# Side-chain swaps in a nanobody against an AraC family regulator

The target was an AraC family transcriptional regulator from Bacteroidota, possibly a single domain of the protein.

Target sequence: MMVSDTTVQQAAKYILENLDRRGLSVHEVARAVYISERQFYRHLKKTTGMTPYLFIQKIRLQEAKHLADEKAVDSIEELARSVGYTRADHFVHLFSRKFGRHPQDILDS

Starting nanobody, numbered sequentially along the chain: QVQLQESGGGLVQAGGSLRLSCAASGSIVASAWITWYRQAPGKQREWVATMFTRGILIYASSVEGRFTLSRDNAKNTVYLQMNSLKPEDTAVYYCNLQKGSSEYWGQGTQVTVSS

Structure prediction before any mutation:
């Protein structure tokens, strides 16, 4: 498949379906949408202003926010794992920077 | 079969705002991926923004910070709020909904931004 105006949506679909996998990589996402990593990088930067790593991070953190808002998990550790982070302290840092709130505060609210 | 109806397009001066609506004929908006595309005369269709299920939002860099995608599930309607409009935003805007293997398109609404 060549790069198209649906590549962003297809990449996000694959990421969402595989969020909890610690080994989800840029290579794997690019393969899933049938383009090279270089084409994926170039296309995402042009269309979204993001690198593939930041794109995956954005989707993971937005899903984490959704799970926290819904109280779908019982702990920060479970929240982090549900969206593919193995280190809760790293996850909390990224989440807090993006949303301006500690994820525990959302879970407790 | 789901039918989509876009509305809210028109002529606006640069710096102005418009709100596009996309009304669906069935209860699909809460469970579908919602995308806006646009196409200017003589140009390829361009992705603008997508809302995935569960509220995940991704915008094209050309519109991020100026456009806001939202939905009202009770009304089966999707909105694209467009602020700080520029002449390069002039295009026909299309609403697209995807659920499973099904894809639905509206007929488009014209947005014209004068300098």
């Amino acid at each position: 498949m060549m790069v198209s105006d649906t590549t962003v949506q297809q990449a996000a679909k694959y990421i969402l379906e595989n969020l909890d996998r610690r080994g989800l990589s840029v290579h794997e996402v690019a393969r899933a949408v049938y383009i090279s990593e270089r084409q994926f990088y170039r296309h995402l930067k042009k269309t979204t202003g993001m690198t593939p790593y930041l794109f995956i991070q954005k989707i993971r953190l937005q899903e984490a926010k959704h799970l926290a808002d819904e109280k779908a998990v019982d702990s920060i550790e479970e929240l982090a794992r549900s969206v593919g982070y193995t280190r809760a302290d790293h996850f909390v840092h990224l989440f807090s920077r993006k949303f301006g709130r500690h994820p525990q505060d959302i879970l407790d609210s | 079969q789901v039918q989509l109806q876009e509305s809210g397009g028109g002529l606006v001066q640069a710096g102005g705002s418009l709100r596009l609506s996309c009304a669906a004929s069935g209860s699909i908006v809460a469970s579908a991926w919602i995308t806006w595309y646009r196409q200017a005369p003589g140009k390829q269709r361009e992705w603008v923004a997508t809302m995935f299920t569960r509220g995940i939002l991704i915008y094209a860099s050309s519109v991020e910070g100026r456009f806001t995608l939202s939905r009202d599930n009770a009304k089966n309607t999707v909105y694209l709020q467009m602020n700080s409009l520029k002449p390069e935003d002039t295009a026909v805007y299309y609403c697209n909904l995807q659920k499973g293997s099904s894809e639905y398109w509206g007929q488009g609404t014209q947005v014209t931004v004068s300098s």

All structures and outcomes here were computed with a structural model and remain predictions, untested by measurement.

## Leucine 57 to threonine

With the starting nanobody as the template, swapping leucine 57 to threonine in CDR2 left the ranking about level. Both residues made a backbone hydrogen bond to the target's Gln62, which may explain the tolerance. In the binder's framework, Ser61 gained a hydrogen bond to the backbone of target Thr47, while Trp47 lost contact with that threonine. Leu57 was kept.

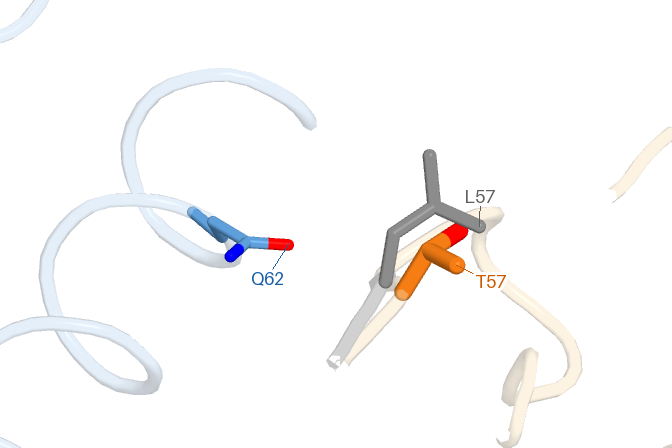
Leucine 57 (gray) to threonine (orange), with the target's Gln62 (blue). In every panel, a dashed line is a polar contact in that particular model; the description keeps to bonds found in a majority of the models.

## Arginine 54 to serine

Swapping arginine 54 to serine, also in CDR2, ranked lower. The arginine had lain against the target's Glu63 and His66, forming a salt bridge with the glutamate. Short, neutral serine cannot supply that pairing, though the candidate's placement was too uncertain to show its contacts.

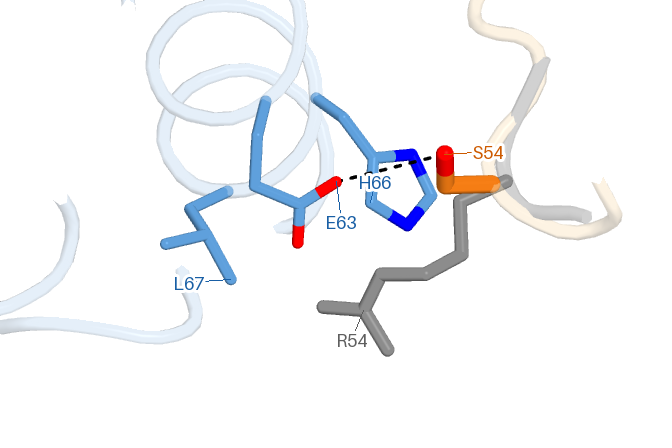
Arginine 54 to serine, with target Glu63, His66 and Leu67.

## Arginine 54 to isoleucine

The candidate changing arginine 54 to isoleucine ranked far lower. No dependable binding geometry emerged. A branched hydrocarbon offers nothing to the charge of target Glu63, a plausible part of the cost.

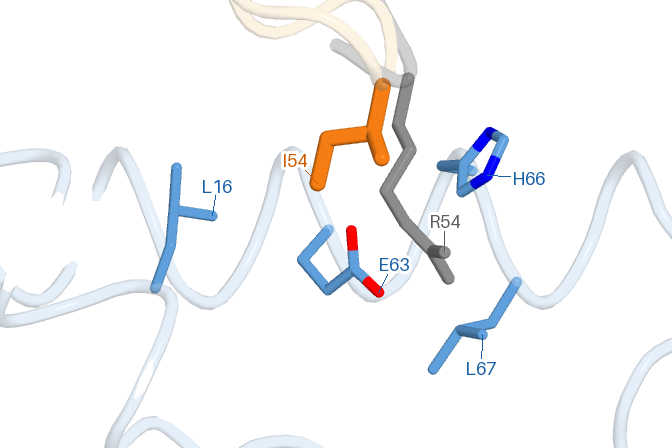
Arginine 54 to isoleucine, with target Leu16, Glu63, His66 and Leu67.

## Arginine 54 to lysine

Changing arginine 54 to lysine ranked lower. Lysine preserved the salt bridge to target Glu63, still touched His66 and added a backbone hydrogen bond to that histidine, so the contacts do not explain the drop. Arginine's flat guanidinium group, which can donate hydrogen bonds in several directions, may offer something beyond charge.

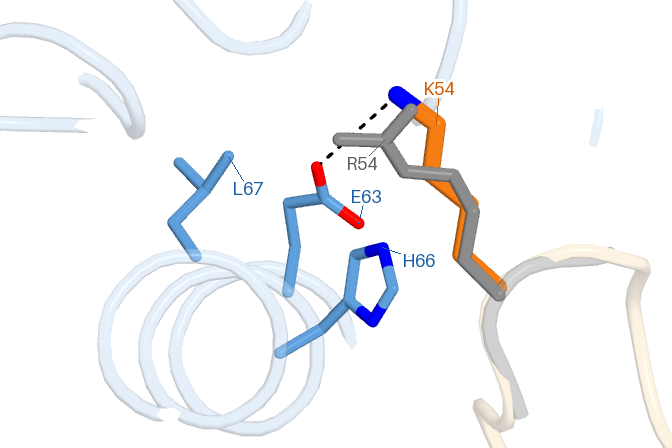
Arginine 54 to lysine, with target Glu63, His66 and Leu67.

## Arginine 54 to tyrosine

A lower rank followed the swap of arginine 54 to tyrosine. The new residue rested against target His66 but gave up Glu63, and the binder's Thr50 lost contact with target Gln9. An aromatic ring apparently could not stand in for the charged group.

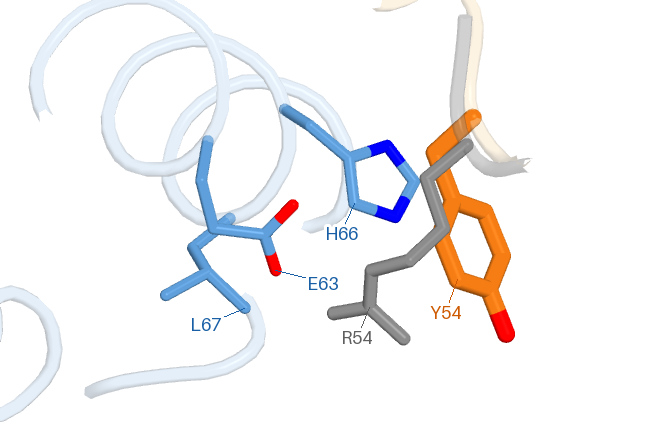
Arginine 54 to tyrosine, with target Glu63, His66 and Leu67.

## Arginine 54 to methionine

Swapping arginine 54 to methionine ranked below the template. The model could not place this candidate reliably. Methionine is long and flexible but uncharged, suggesting that reach alone was insufficient beside target Glu63. Arg54 stayed.

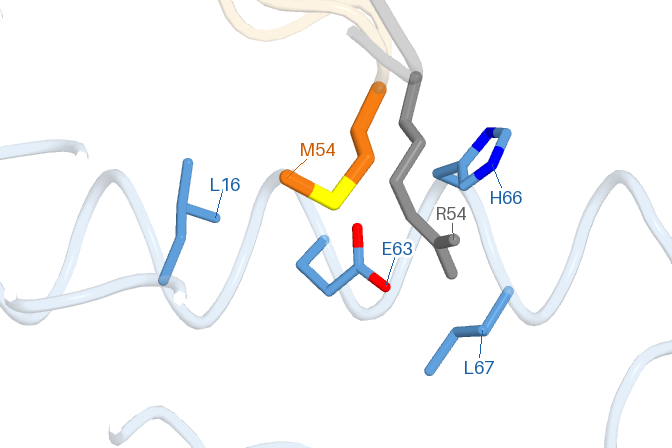
Arginine 54 to methionine, with target Leu16, Glu63, His66 and Leu67.

## Isoleucine 58 to lysine

The swap of isoleucine 58 to lysine in CDR2 ranked far lower. Isoleucine had leaned on the target's Phe55, whereas the candidate had no trustworthy docked position. Bringing a charge onto a nonpolar patch, near the target's own Lys58, was probably unfavorable.

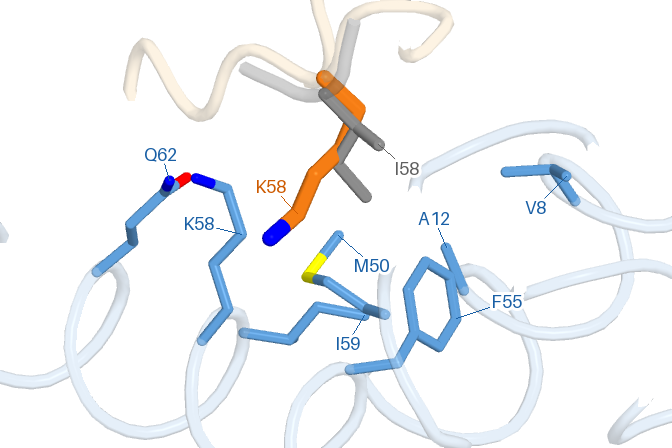
Isoleucine 58 to lysine, overlaid on the template's pose, with target Val8, Ala12, Phe55, Lys58 and Ile59.

## Isoleucine 58 to phenylalanine

Changing isoleucine 58 to phenylalanine made little difference to the rank. The ring kept target Phe55 and also reached Met50, Lys58 and Ile59. However, the backbone hydrogen bond of binder Leu57 shifted from target Gln62 to Lys58, binder Ile56 left target Glu63, and the salt bridge from framework Glu64 to target Lys58 disappeared. These losses may have offset the broader packing, and the template stood.

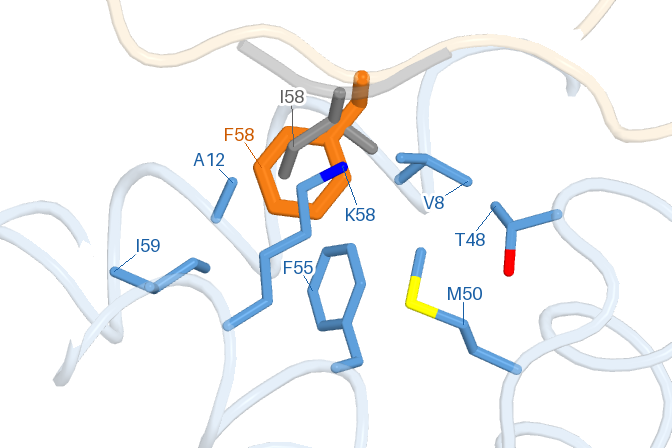
Isoleucine 58 to phenylalanine, with target Met50, Phe55, Lys58 and Ile59.

## Isoleucine 58 to leucine

With isoleucine 58 changed to leucine, the candidate ranked higher and became the template. Leucine held target Phe55 and added contact with Lys58, while binder Trp47 lost touch with target Thr47. Branching one carbon farther from the backbone probably fitted the patch better, and it left the neighboring polar bonds intact.

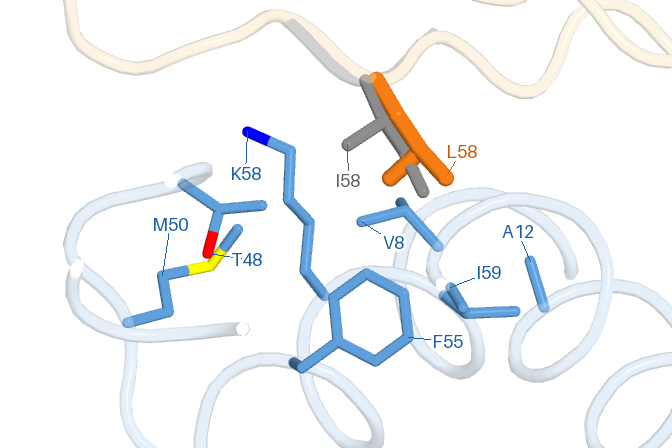
Isoleucine 58 to leucine, with target Phe55, Lys58 and Ile59.

## Leucine 57 to threonine, alongside Leu58

On the new template, leucine 57 to threonine ranked about the same. The backbone hydrogen bond to target Gln62 persisted and no other contact changed, consistent with a residue acting largely through its main chain. The swap was not adopted.

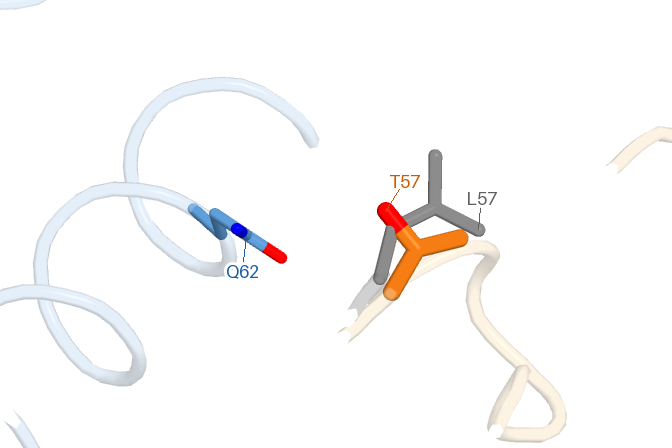
Leucine 57 to threonine, with target Gln62.

## Leucine 57 to alanine

Swapping leucine 57 to alanine lowered the rank. The backbone bond to target Gln62 survived, and binder Leu58 even gained contact with target Ile59, so the interface offered no clear cause. Perhaps leucine and threonine supported the local backbone shape better than alanine did.

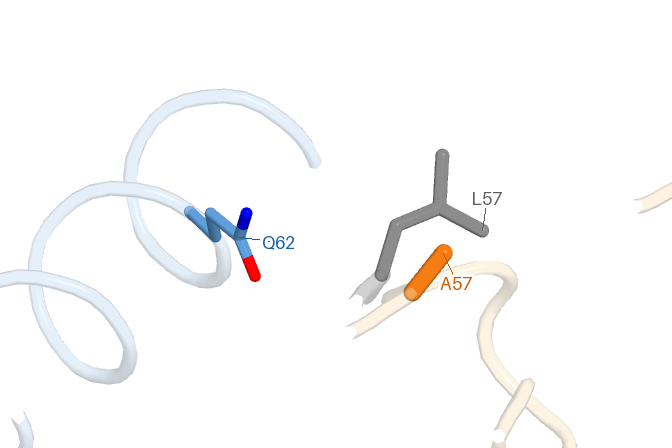
Leucine 57 to alanine, with target Gln62.

## Glycine 55 to arginine

The candidate carrying glycine 55 to arginine in CDR2 ranked lower. Like glycine, arginine only grazed target Gln62, although binder Trp47 regained target Thr47. These contacts leave the result unexplained; the loop may have needed glycine's conformational freedom.

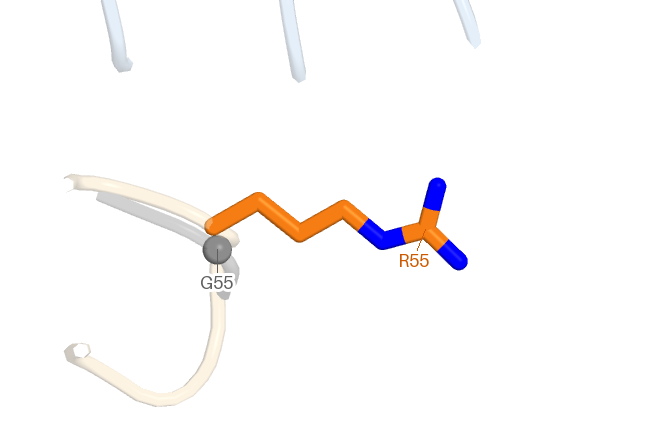
Glycine 55 to arginine, with no target residue near enough to be drawn.

## Isoleucine 56 to valine

Swapping isoleucine 56 to valine in CDR2 ranked higher and was carried forward. Valine retained target Gln62 and Glu63 and, in this model, touched Ile59 in place of Leu16. Binder Gly55 gained a backbone hydrogen bond to target His66, while Arg54 lost contact with that histidine. Removing one carbon may have let the loop settle more comfortably against the helix.

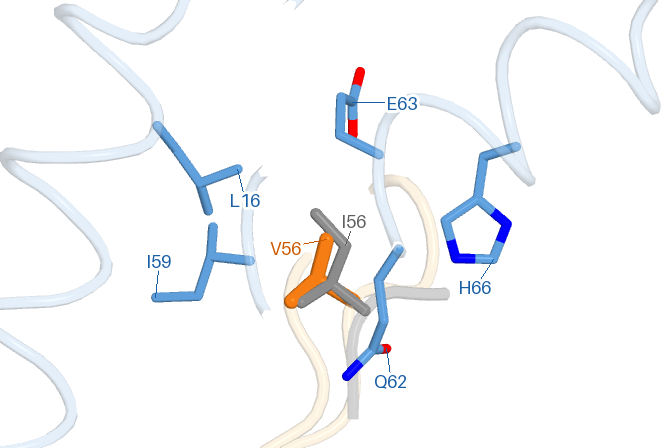
Isoleucine 56 to valine, with target Leu16, Ile59, Gln62, Glu63 and His66.

## Leucine 58 to aspartate

The rank fell far below the template's when leucine 58 was changed to aspartate. Leucine had rested on target Phe55; the candidate's binding arrangement was left uncertain. Together with the lysine result, this suggested that the patch disfavored charge of either sign, probably because burying it means stripping away water.

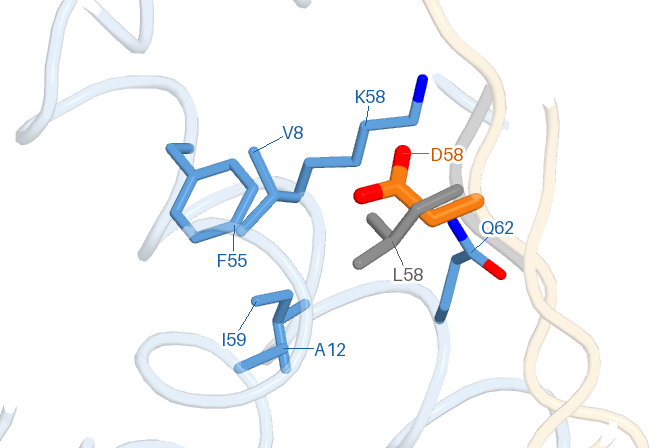
Leucine 58 to aspartate, overlaid on the template's pose, with target Phe55, Lys58 and Ile59.

## Arginine 54 to glutamine

Changing arginine 54 to glutamine ranked lower. Glutamine still touched target Glu63 but could not form the salt bridge. It made a backbone hydrogen bond to target His66, while binder Gly55 lost its own. A neutral amide seemed an inadequate substitute for the guanidinium group.

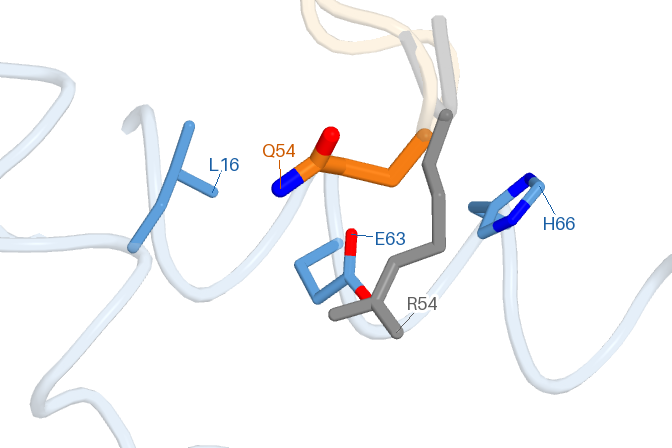
Arginine 54 to glutamine, with target Leu16, Glu63 and His66.

## Leucine 58 to tryptophan

Leucine 58 to tryptophan gave a candidate that ranked far lower. No reliable complex was predicted to show what replaced leucine's contact with target Phe55. Since phenylalanine had been tolerated, the larger indole probably exceeded the available space.

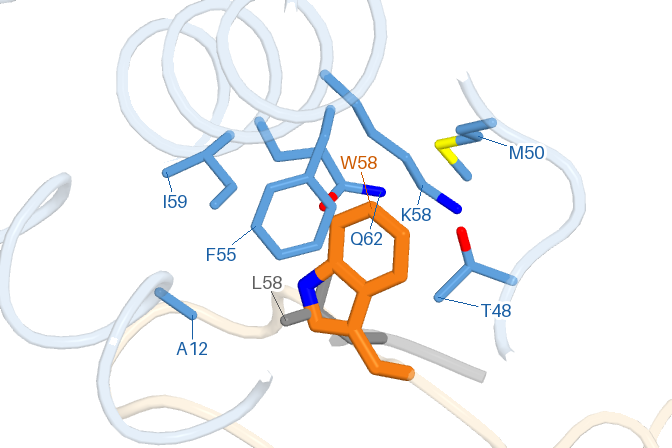
Leucine 58 to tryptophan, with target Met50, Phe55, Lys58 and Ile59.

## Phenylalanine 52 to tyrosine

The swap of phenylalanine 52 to tyrosine in CDR2 ranked about even with the template. Phenylalanine had covered target Gln9, Ala12, Lys13 and Leu16, but tyrosine kept only Leu16. Binder Trp33 picked up target Ala12 and Leu16, perhaps compensating, and framework Tyr37 reached target Thr6. Hydrogen bonds from binder Tyr37 to target Gln9 and from binder Gly55 to target His66 were lost, as was binder Val56's contact with target Gln62. Phe52 was retained.

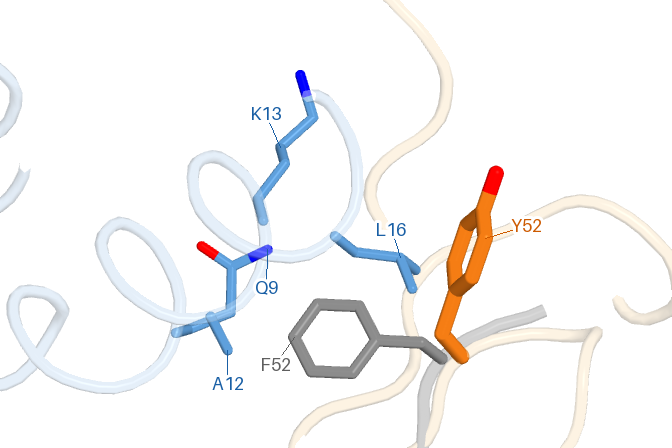
Phenylalanine 52 to tyrosine, with target Gln9, Ala12, Lys13 and Leu16.

## Tryptophan 33 to aspartate

Swapping tryptophan 33 to aspartate in CDR1 ranked far higher, making this candidate the template. Tryptophan had simply lain against target Lys13, whereas aspartate formed a salt bridge with it. Pairing that charge was the likeliest source of the gain, though the surroundings also adjusted. Target Gln9 exchanged its hydrogen bond with binder Tyr37 for one with Gln98 in CDR3, and lost contact with binder Phe52. Binder Tyr37 also met target Thr6, and binder Leu58 touched target Lys58 again.

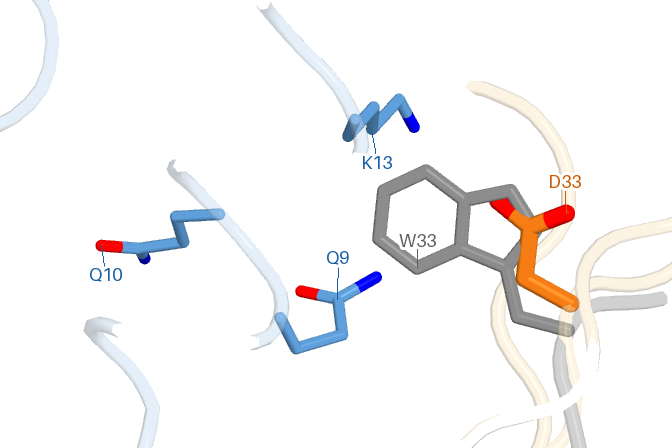
Tryptophan 33 to aspartate, with target Gln9, Gln10 and Lys13.

## Aspartate 33 to glycine

Changing aspartate 33 to glycine ranked lower, so aspartate stayed. The salt bridge to target Lys13 vanished, and glycine made no lasting contact. Binder Thr50 and Leu58 also parted from target Gln9 and Lys58, respectively. This suggested that aspartate contributed more than relief from tryptophan's bulk.

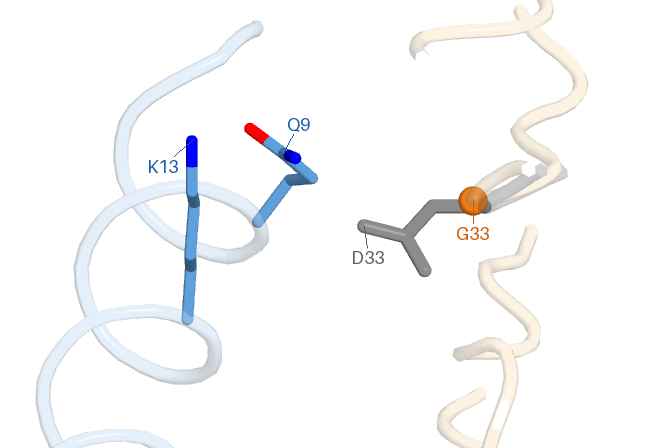
Aspartate 33 to glycine, with target Gln9 and Lys13.

## The final design

The best design combined isoleucine 58 to leucine, isoleucine 56 to valine and tryptophan 33 to aspartate. It ranked far higher than the starting nanobody, and its interface was predicted with confidence.

Final sequence: QVQLQESGGGLVQAGGSLRLSCAASGSIVASADITWYRQAPGKQREWVATMFTRGVLLYASSVEGRFTLSRDNAKNTVYLQMNSLKPEDTAVYYCNLQKGSSEYWGQGTQVTVSS

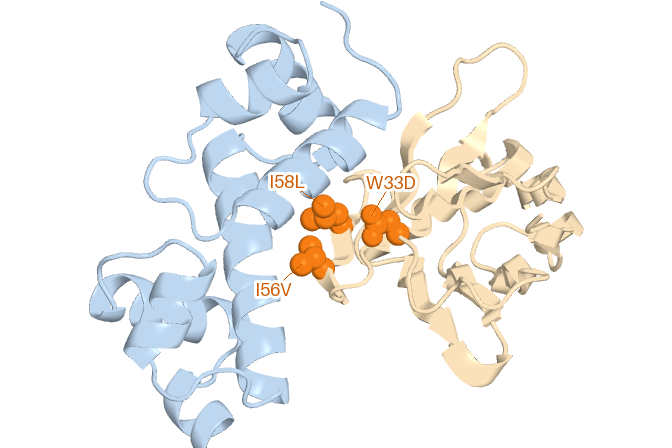
The final complex, with the target pale blue, the binder pale orange and the changed side chains as orange spheres.

## What the target wants from a binder

The predictions favored a nonpolar core bordered by matched charges. At the edges, they favored aspartate at binder position 33, opposite target Lys13, and arginine at 54, opposite target Glu63. Even lysine fell short of that arginine.

In the core, modest aliphatic side chains were preferred: leucine at binder position 58 against target Phe55, Lys58 and Ile59, and valine at 56, which in the final model touched target Leu16, Ile59, Gln62 and Glu63. Phenylalanine or tyrosine served at binder position 52, over target Leu16. Binder Gly55 and Leu57 supplied backbone hydrogen bonds to target His66 and Gln62, with threonine acceptable at 57.

The framework also carried the modelled interface, although it was never varied. Binder Arg45 and Glu64 formed salt bridges with target Asp5 and Lys58, Tyr37 covered target Asp5 and Thr6, Trp47 lay against target Val8 and Thr48, and Ser61 hydrogen-bonded to the backbone of target Thr47. Outside the framework, binder Thr50 and Gln98 engaged target Gln9.

In the binder, the predictions argued against a charge or tryptophan at 58, any tested replacement for Arg54, arginine at 55, alanine at 57, and giving up the aspartate at 33.